# Reading a minibinder's interface with ribose 5-phosphate isomerase

We begin with an 86-residue helical minibinder that lays its second and third helices against ribose 5-phosphate isomerase from Bacillota.

Here is the starting binder: SKISKKISKYKKILEESGGSKSAWKKLFKDIIDLISEYVSSDISYDDDGDDSKFDKLLDIFMKFLMARNPEEAIPAYDKLFKVLQQ

And here is the target, possibly a single domain of the protein: MSNYFNDKRGQYEKIINILCEYKGINREKLLEILKDKECKYLFFLLIKKYGCDDMKMIQQDFPSINTKNINSNFRKAREKILLNTKIRNMYFEAENVLEKIE

Folding the sequences together gives this model.
């Protein structure tokens, strides 16, 4: 297993699992992550934080996402984590979970 | 200003927190909460047009937020502090 490539995919899968747990859904319903604005913004914040924002990887799960969608959502997510205490707290909680796994 | 004094104080504490991950993460969250409080009281995010000043603030803020250690955080914090003083 390649350390760098599999590390990024592995980190992406951990992020998906955390968001599915927040939504109360299984992974087969992962498209519902994008229907909840808070989970959606958290998704874009976390993939950027951990450097697992590869377009080809994301499109395997979210085929309708394009570069414009990613840029727009990242731009909005910056604003949300700055101004929205709930999203900011969820981000730090997710960060704690992701970092404790190692 | 009072925010400027707080921001300068946090910079000093941030510089001194090297080597303690839990201490700098606590400070890190406190600083982010302070910035959020300041921006929420400022009308700049209410601007009607294409406001590149707010976008610049968000870019610098994200560099600070994404810092992995105090060495990365301090330069981003300095830039953020200068933007907040404008």

Every structure and outcome we discuss is a computed prediction, untested by experiment.

On binder helix 2, K21, K25 and D33 form salt bridges among target E99, E95 and R88, while K29 rests on target F92. On helix 3, D55 and D59 pair with target R78, and hydrophobic side chains cover target I81, L82 and Y91. Each candidate is built from the best design so far, which we call the reference.

## S22K/K29R/D33N

Binder S22 has no steady partner, K29 lies on target F92, and D33 pairs with target R88. This set is predicted to outperform the starting design and becomes our reference.

R29 stays on target F92, hydrogen-bonds to its backbone and to target N96, and forms a salt bridge with target E95. N33 hydrogen-bonds to target R88, while K22 stays free. Arginine's branched polar tip plausibly explains the gain, though the substitutions arrive together.

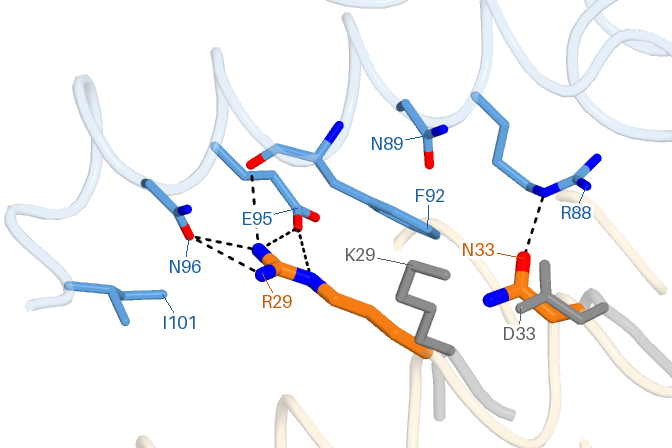
K29R/D33N beside target R88, F92, E95 and N96, with old side chains gray, new ones orange and target residues blue. Only one of the repeated predictions is pictured each time, with dashes for its possible hydrogen bonds; the discussion ignores those that don't recur across predictions.

## R29H/Y45W/L58I

Binder R29 holds that network, Y45 sits in a loop without steady contacts, and L58 touches target R78, E79 and L82. With these substitutions, the target is predicted to be engaged less well than by the reference.

H29 reaches target F92 and E95 but misses N96, I58 keeps only target R78, and W45 adds nothing. Reduced reach on both helices probably matters.

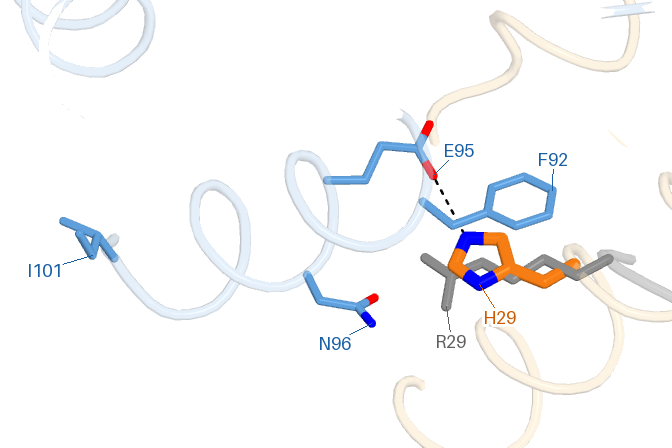
R29H beside target F92, E95 and N96.

## S36I/S40W/M66Q

Binder S36 hydrogen-bonds to target L82 and R88, S40 grazes target L83, and M66 lies against target L45, K49 and F74. For this binder, the combination hinders predicted binding.

I36 and W40 lean on target L82, but serine's hydrogen bonds vanish. Q66 bonds to the backbone of target L45 and leaves F74, perhaps a poor trade for hydrophobic cover.

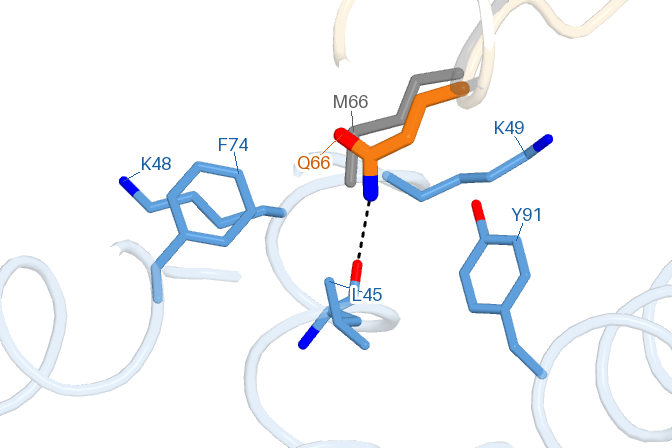
M66Q beside target L45, K49 and F74.

## K21D/R29L/F54W

Binder K21 touches target E99 and I101, R29 links target F92, E95 and N96, and F54 covers target E79 and L82. The computed verdict is that binding worsens.

D21 disengages, L29 keeps only target F92, and W54 hydrogen-bonds to target E79 but leaves L82. Removing positive charges beside an acidic patch is a likely cost.

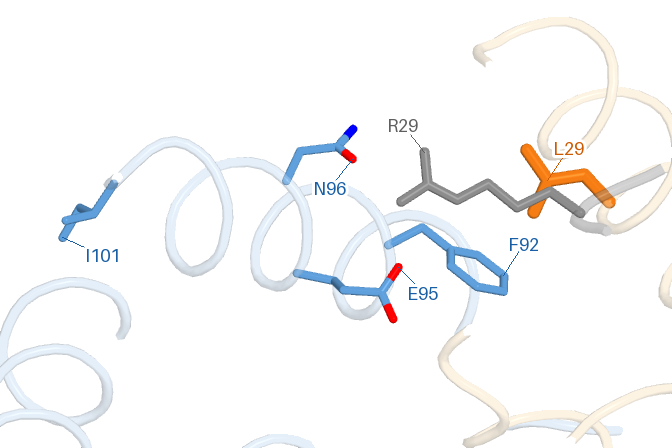
R29L beside target F92, E95 and N96.

## I32W/D55L/M66Q

Binder I32 touches target F92, D55 pairs with target R75 and R78, and M66 meets target L45, K49 and F74. Incorporating these substitutions is expected to reduce affinity sharply.

No reliable pose emerges, so we have no contacts to inspect. Crowding by tryptophan and lost charge pairing are both possible.

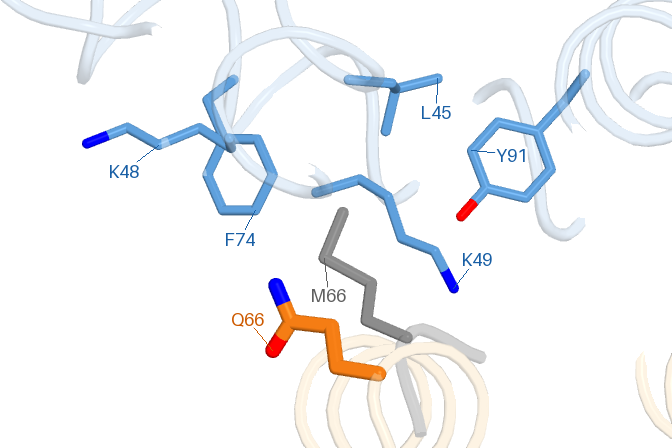
M66Q, laid onto the reference pose, beside target L45, K49 and F74.

## S36A/M66Y/R68M

Binder S36 bonds to target L82 and R88, M66 meets target L45, K49 and F74, and loop residue R68 has no steady partner. These substitutions enhance predicted affinity, and we carry all three into the reference.

A36 still touches target L82. Y66 hydrogen-bonds to the backbone of target L45 and nestles among K48, K49, F74 and Y91, while M68 reaches target Y50 and E99. Broader packing at this end probably contributes.

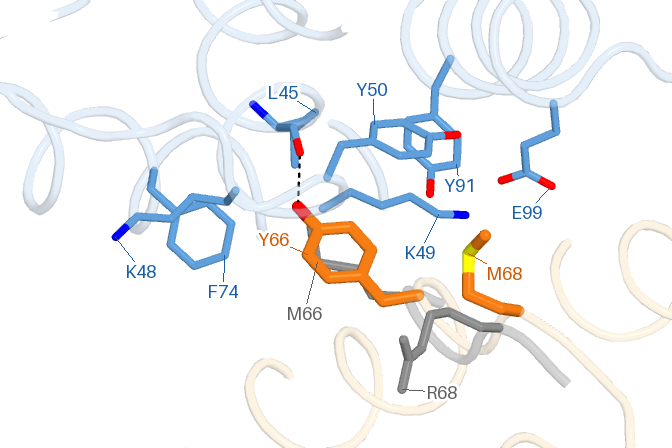
M66Y/R68M beside target L45, K49, Y50, F74, Y91 and E99.

## K25H/L58R/Y66D

Binder K25 pairs with target E95 and E99, L58 covers target R78, E79 and L82, and Y66 fills the site just described. This set is predicted to fall far short of the reference.

The binder shifts. H25 hydrogen-bonds to target E95, R58 pairs with target E79, and D66 with target R78. The new salt bridges apparently cannot replace the old ones and the aromatic packing.

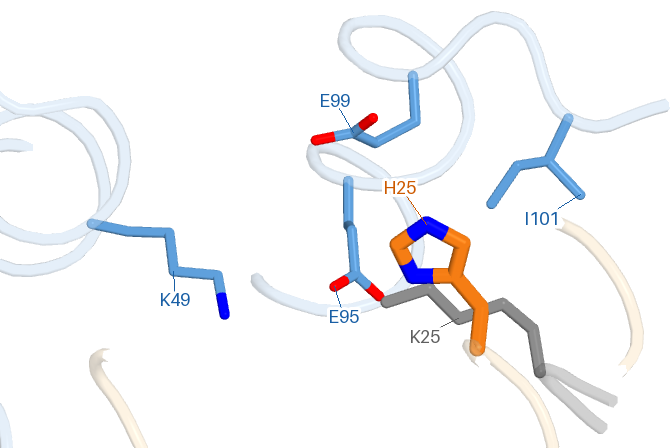
K25H beside target K49, E95, E99 and I101.

## F54Y/D59L/L65K

Binder F54 touches target E79 and L82, D59 pairs with target R78, and L65 covers target I81 and Y91. With these substitutions, modelled engagement is far poorer than the reference's.

The binder cannot be placed with confidence. One suspect is lysine's charge, which is costly to bury against a hydrophobic surface.

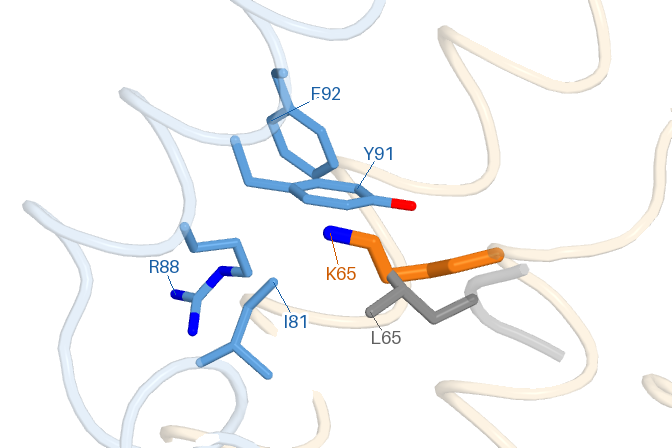
L65K, laid onto the reference pose, beside target I81, R88, Y91 and F92.

## S40F/L65E/Y66M

Binder S40 brushes target L83, while L65 and Y66 both lie against target Y91 and nearby residues. This combination greatly hinders predicted binding.

Again the pose is uncertain. Earlier references accommodate methionine at 66, so suspicion falls more on the charge at 65, without clearing the other substitutions.

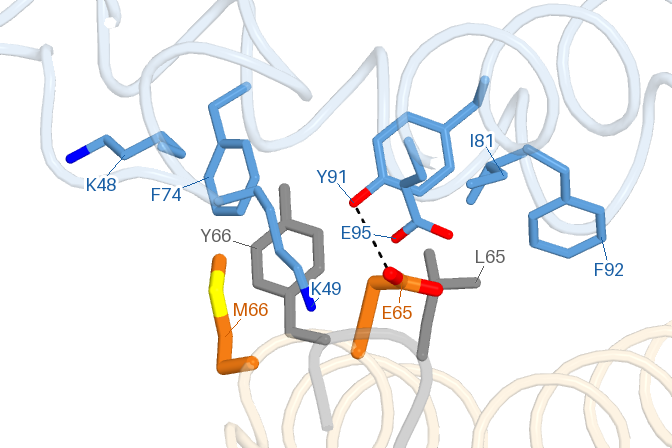
L65E/Y66M beside target K49, F74, I81 and Y91.

## R29M/A36D/D55W

Binder R29 links target F92, E95 and N96, A36 touches target L82, and D55 pairs with target R78. Our computed verdict is much worse binding.

No dependable arrangement appears. Methionine and tryptophan cannot make the old salt bridges, and aspartate may sit poorly against leucine.

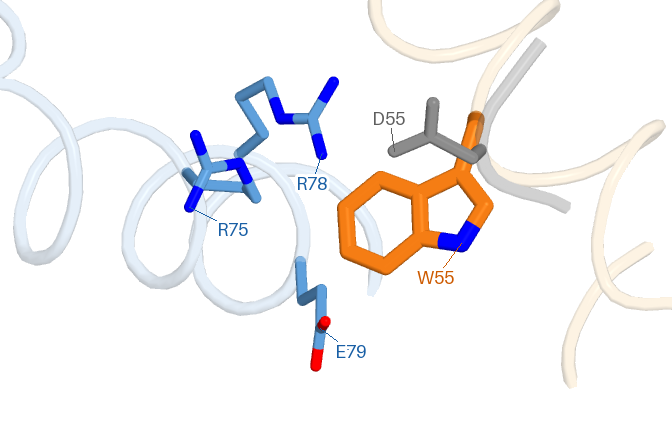
D55W, laid onto the reference pose, beside target R75, R78 and E79.

## D51K/M62I/V83T

Binder D51 and V83 lack steady partners, while M62 touches target F74, R78 and I81. Incorporating these substitutions is expected to leave affinity about the same, so the reference stays.

K51 and T83 remain free, and I62 keeps only target R78. Some of methionine's reach seems dispensable.

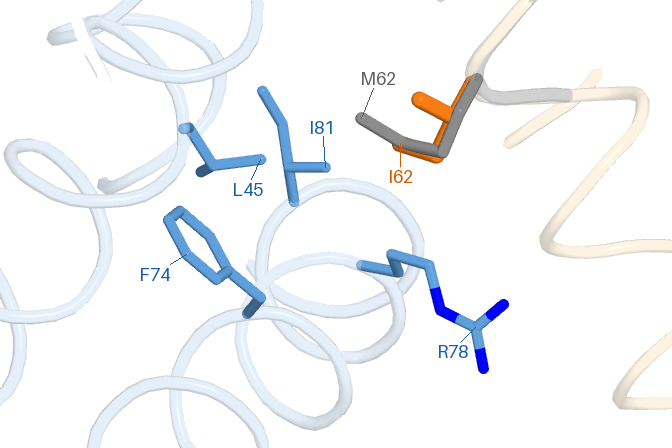
M62I beside target F74, R78 and I81.

## I13Q/M62I/L65V

Binder I13 makes no steady contact, M62 touches target F74, R78 and I81, and L65 covers target I81 and Y91. The substitutions are roughly neutral for predicted affinity and are not kept.

Q13 stays free, I62 touches target R78, and V65 lies against target Y91, adding a hydrogen bond from its own backbone. A smaller hydrophobic residue appears acceptable at 65.

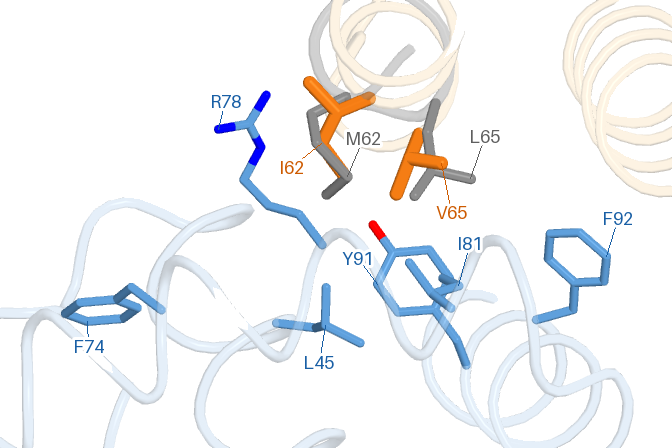
M62I/L65V beside target F74, R78, I81 and Y91.

## I32L/A36Q/D55E

Binder I32 touches target F92, A36 meets target L82, and D55 pairs with target R78. This set is predicted to underperform the reference by a wide margin.

L32 covers target R88 and F92, Q36 moves to target L83 and bonds to its backbone, and E55 preserves the salt bridge. Binder K21 and K25 lose some contacts, but these changes hardly explain so large a drop.

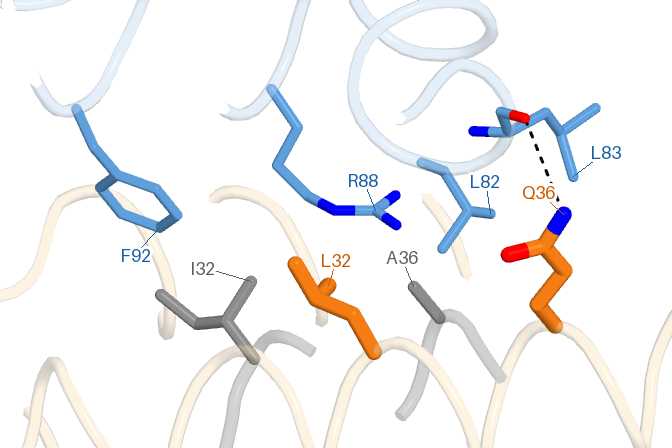
I32L/A36Q beside target L82, L83, R88 and F92.

## L58E/L65M/Y66F

Binder L58 covers target R78, E79 and L82, L65 touches target I81 and Y91, and Y66 bonds to target L45. With these in place, the target is predicted to be engaged about as well as by the reference, which we keep.

E58 pairs with target R78 but approaches the like-charged E79. M65 spreads across target I81, R88, Y91 and F92, while F66 retains only target K49 and Y91. Gains and losses may cancel.

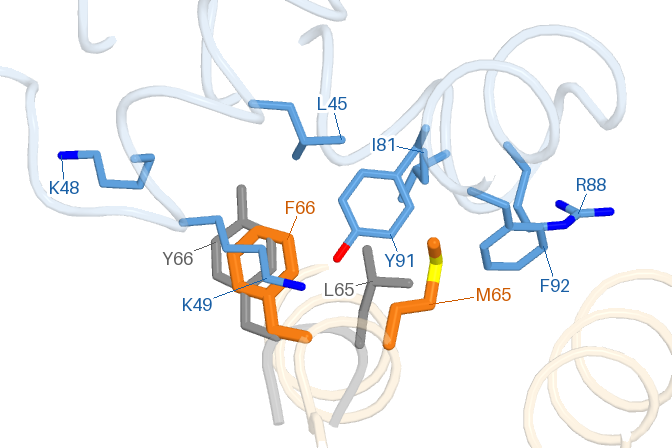
L65M/Y66F beside target K49, I81, R88, Y91 and F92.

## K21D/K25D/L58R

Binder K21 and K25 work the target's E95, E99 and I101 patch, and L58 covers target R78, E79 and L82. Here the combination hinders modelled binding.

D21 loses contact, D25 sits near target E99, and R58 lies against target R78 and L82. Repulsion between like charges on both helices is a reasonable explanation.

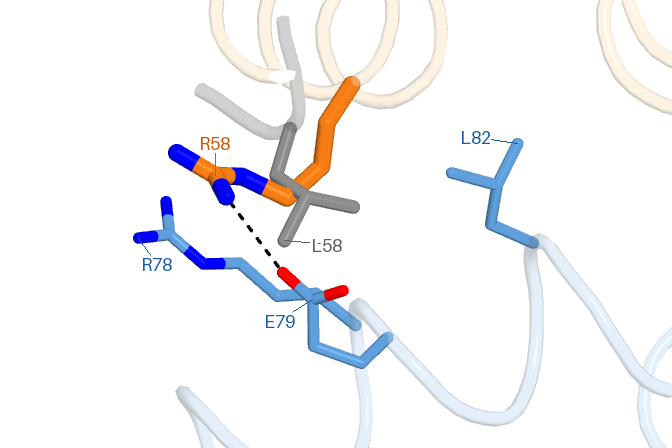
L58R beside target R78, E79 and L82.

## I32L/A36V/F61T

Binder I32 rests on target F92, and both A36 and F61 on target L82. The predicted verdict is weaker binding.

All three replacements keep those partners, with V36 adding target R88 and T61 target I81. The cost may lie elsewhere, since binder N33 and D55 lose their links to target R88 and R78.

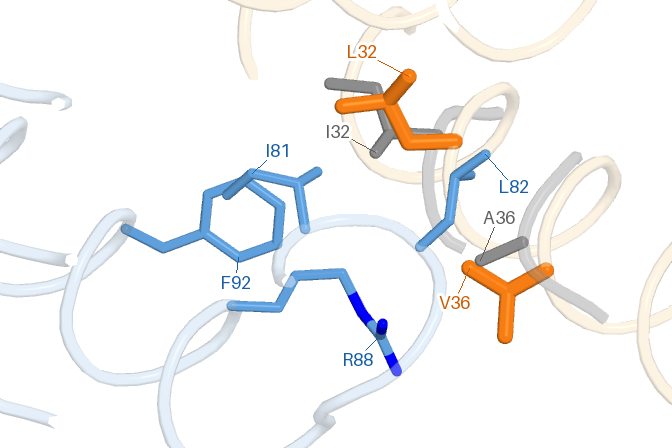
I32L/A36V beside target L82, R88 and F92.

## A36N/F54Y/F61Y

Binder A36, F54 and F61 surround target L82, with F54 also on target E79. Incorporating these substitutions is expected to change affinity little, and the reference stands.

N36 hydrogen-bonds to the backbone of target L82, Y61 stays against that residue, and Y54 disengages. The new bond may offset lost packing.

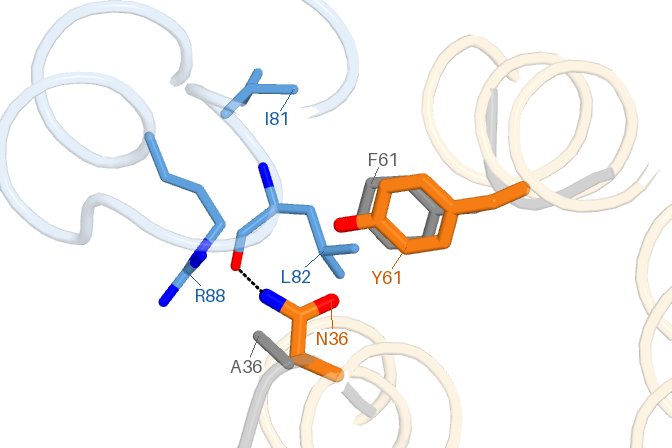
A36N/F61Y beside target I81, L82 and R88.

## N33R/D59E/F61L

Binder N33 bonds to target R88, D59 pairs with target R78, and F61 touches target L82. These substitutions are about neutral for computed affinity and are not carried forward.

R33 turns to target F92, E59 loses its partner, and L61 stays on target L82. A new salt bridge from binder K21 to target E99 may compensate.

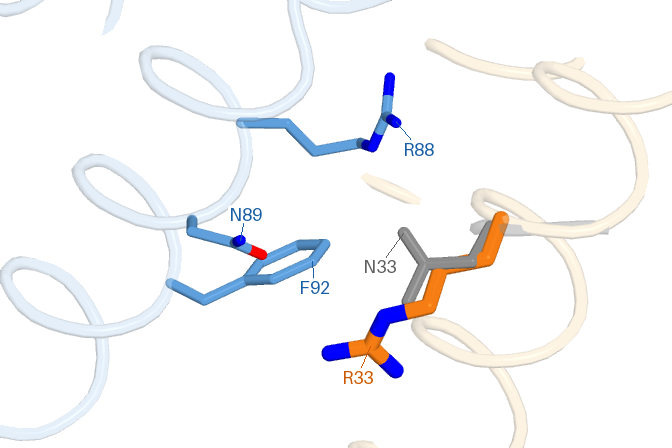
N33R beside target R88, N89 and F92.

## S22K/K29R/D33N/S36A/M66Y/R68M

Our best design overall carries these six substitutions. It is predicted to bind better than the start, with a confidently modelled interface.

Here is its sequence: SKISKKISKYKKILEESGGSKKAWKKLFRDIINLIAEYVSSDISYDDDGDDSKFDKLLDIFMKFLYAMNPEEAIPAYDKLFKVLQQ

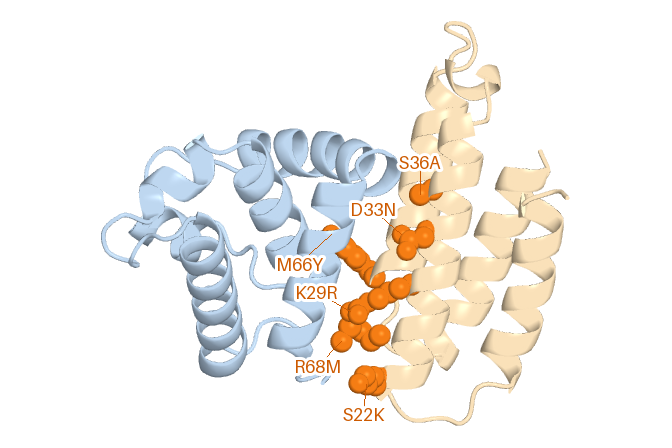
The whole complex, with the target pale blue, the binder pale orange and side chains that differ from the start as orange spheres.

So what does this target want? Because substitutions always come in groups, our answer for each position is an inference. On binder helix 2, the predictions favor lysines at 21 and 25 and arginine at 29, facing target E95, N96 and E99. They favor isoleucine at 32 against target F92, and alanine at 36 against target L82, although asparagine appears tolerable there.

On helix 3, they favor aspartate at 55 beside target R78, a hydrophobic residue at 65 against target Y91, and an aromatic ring at 66 by target K49 and Y91. Methionine at 68 extends that surface to target Y50. Binder positions 33, 54, 59, 61 and 62 seem more forgiving, and 58 accommodates leucine or glutamate.

The predictions disfavor candidates with acids at binder 21 or 25, arginine at 58, either charge at 65, or glutamine or aspartate at 66. The favored pattern is hydrophobic cover over target I81, L82, Y91 and F92, flanked by complementary charges.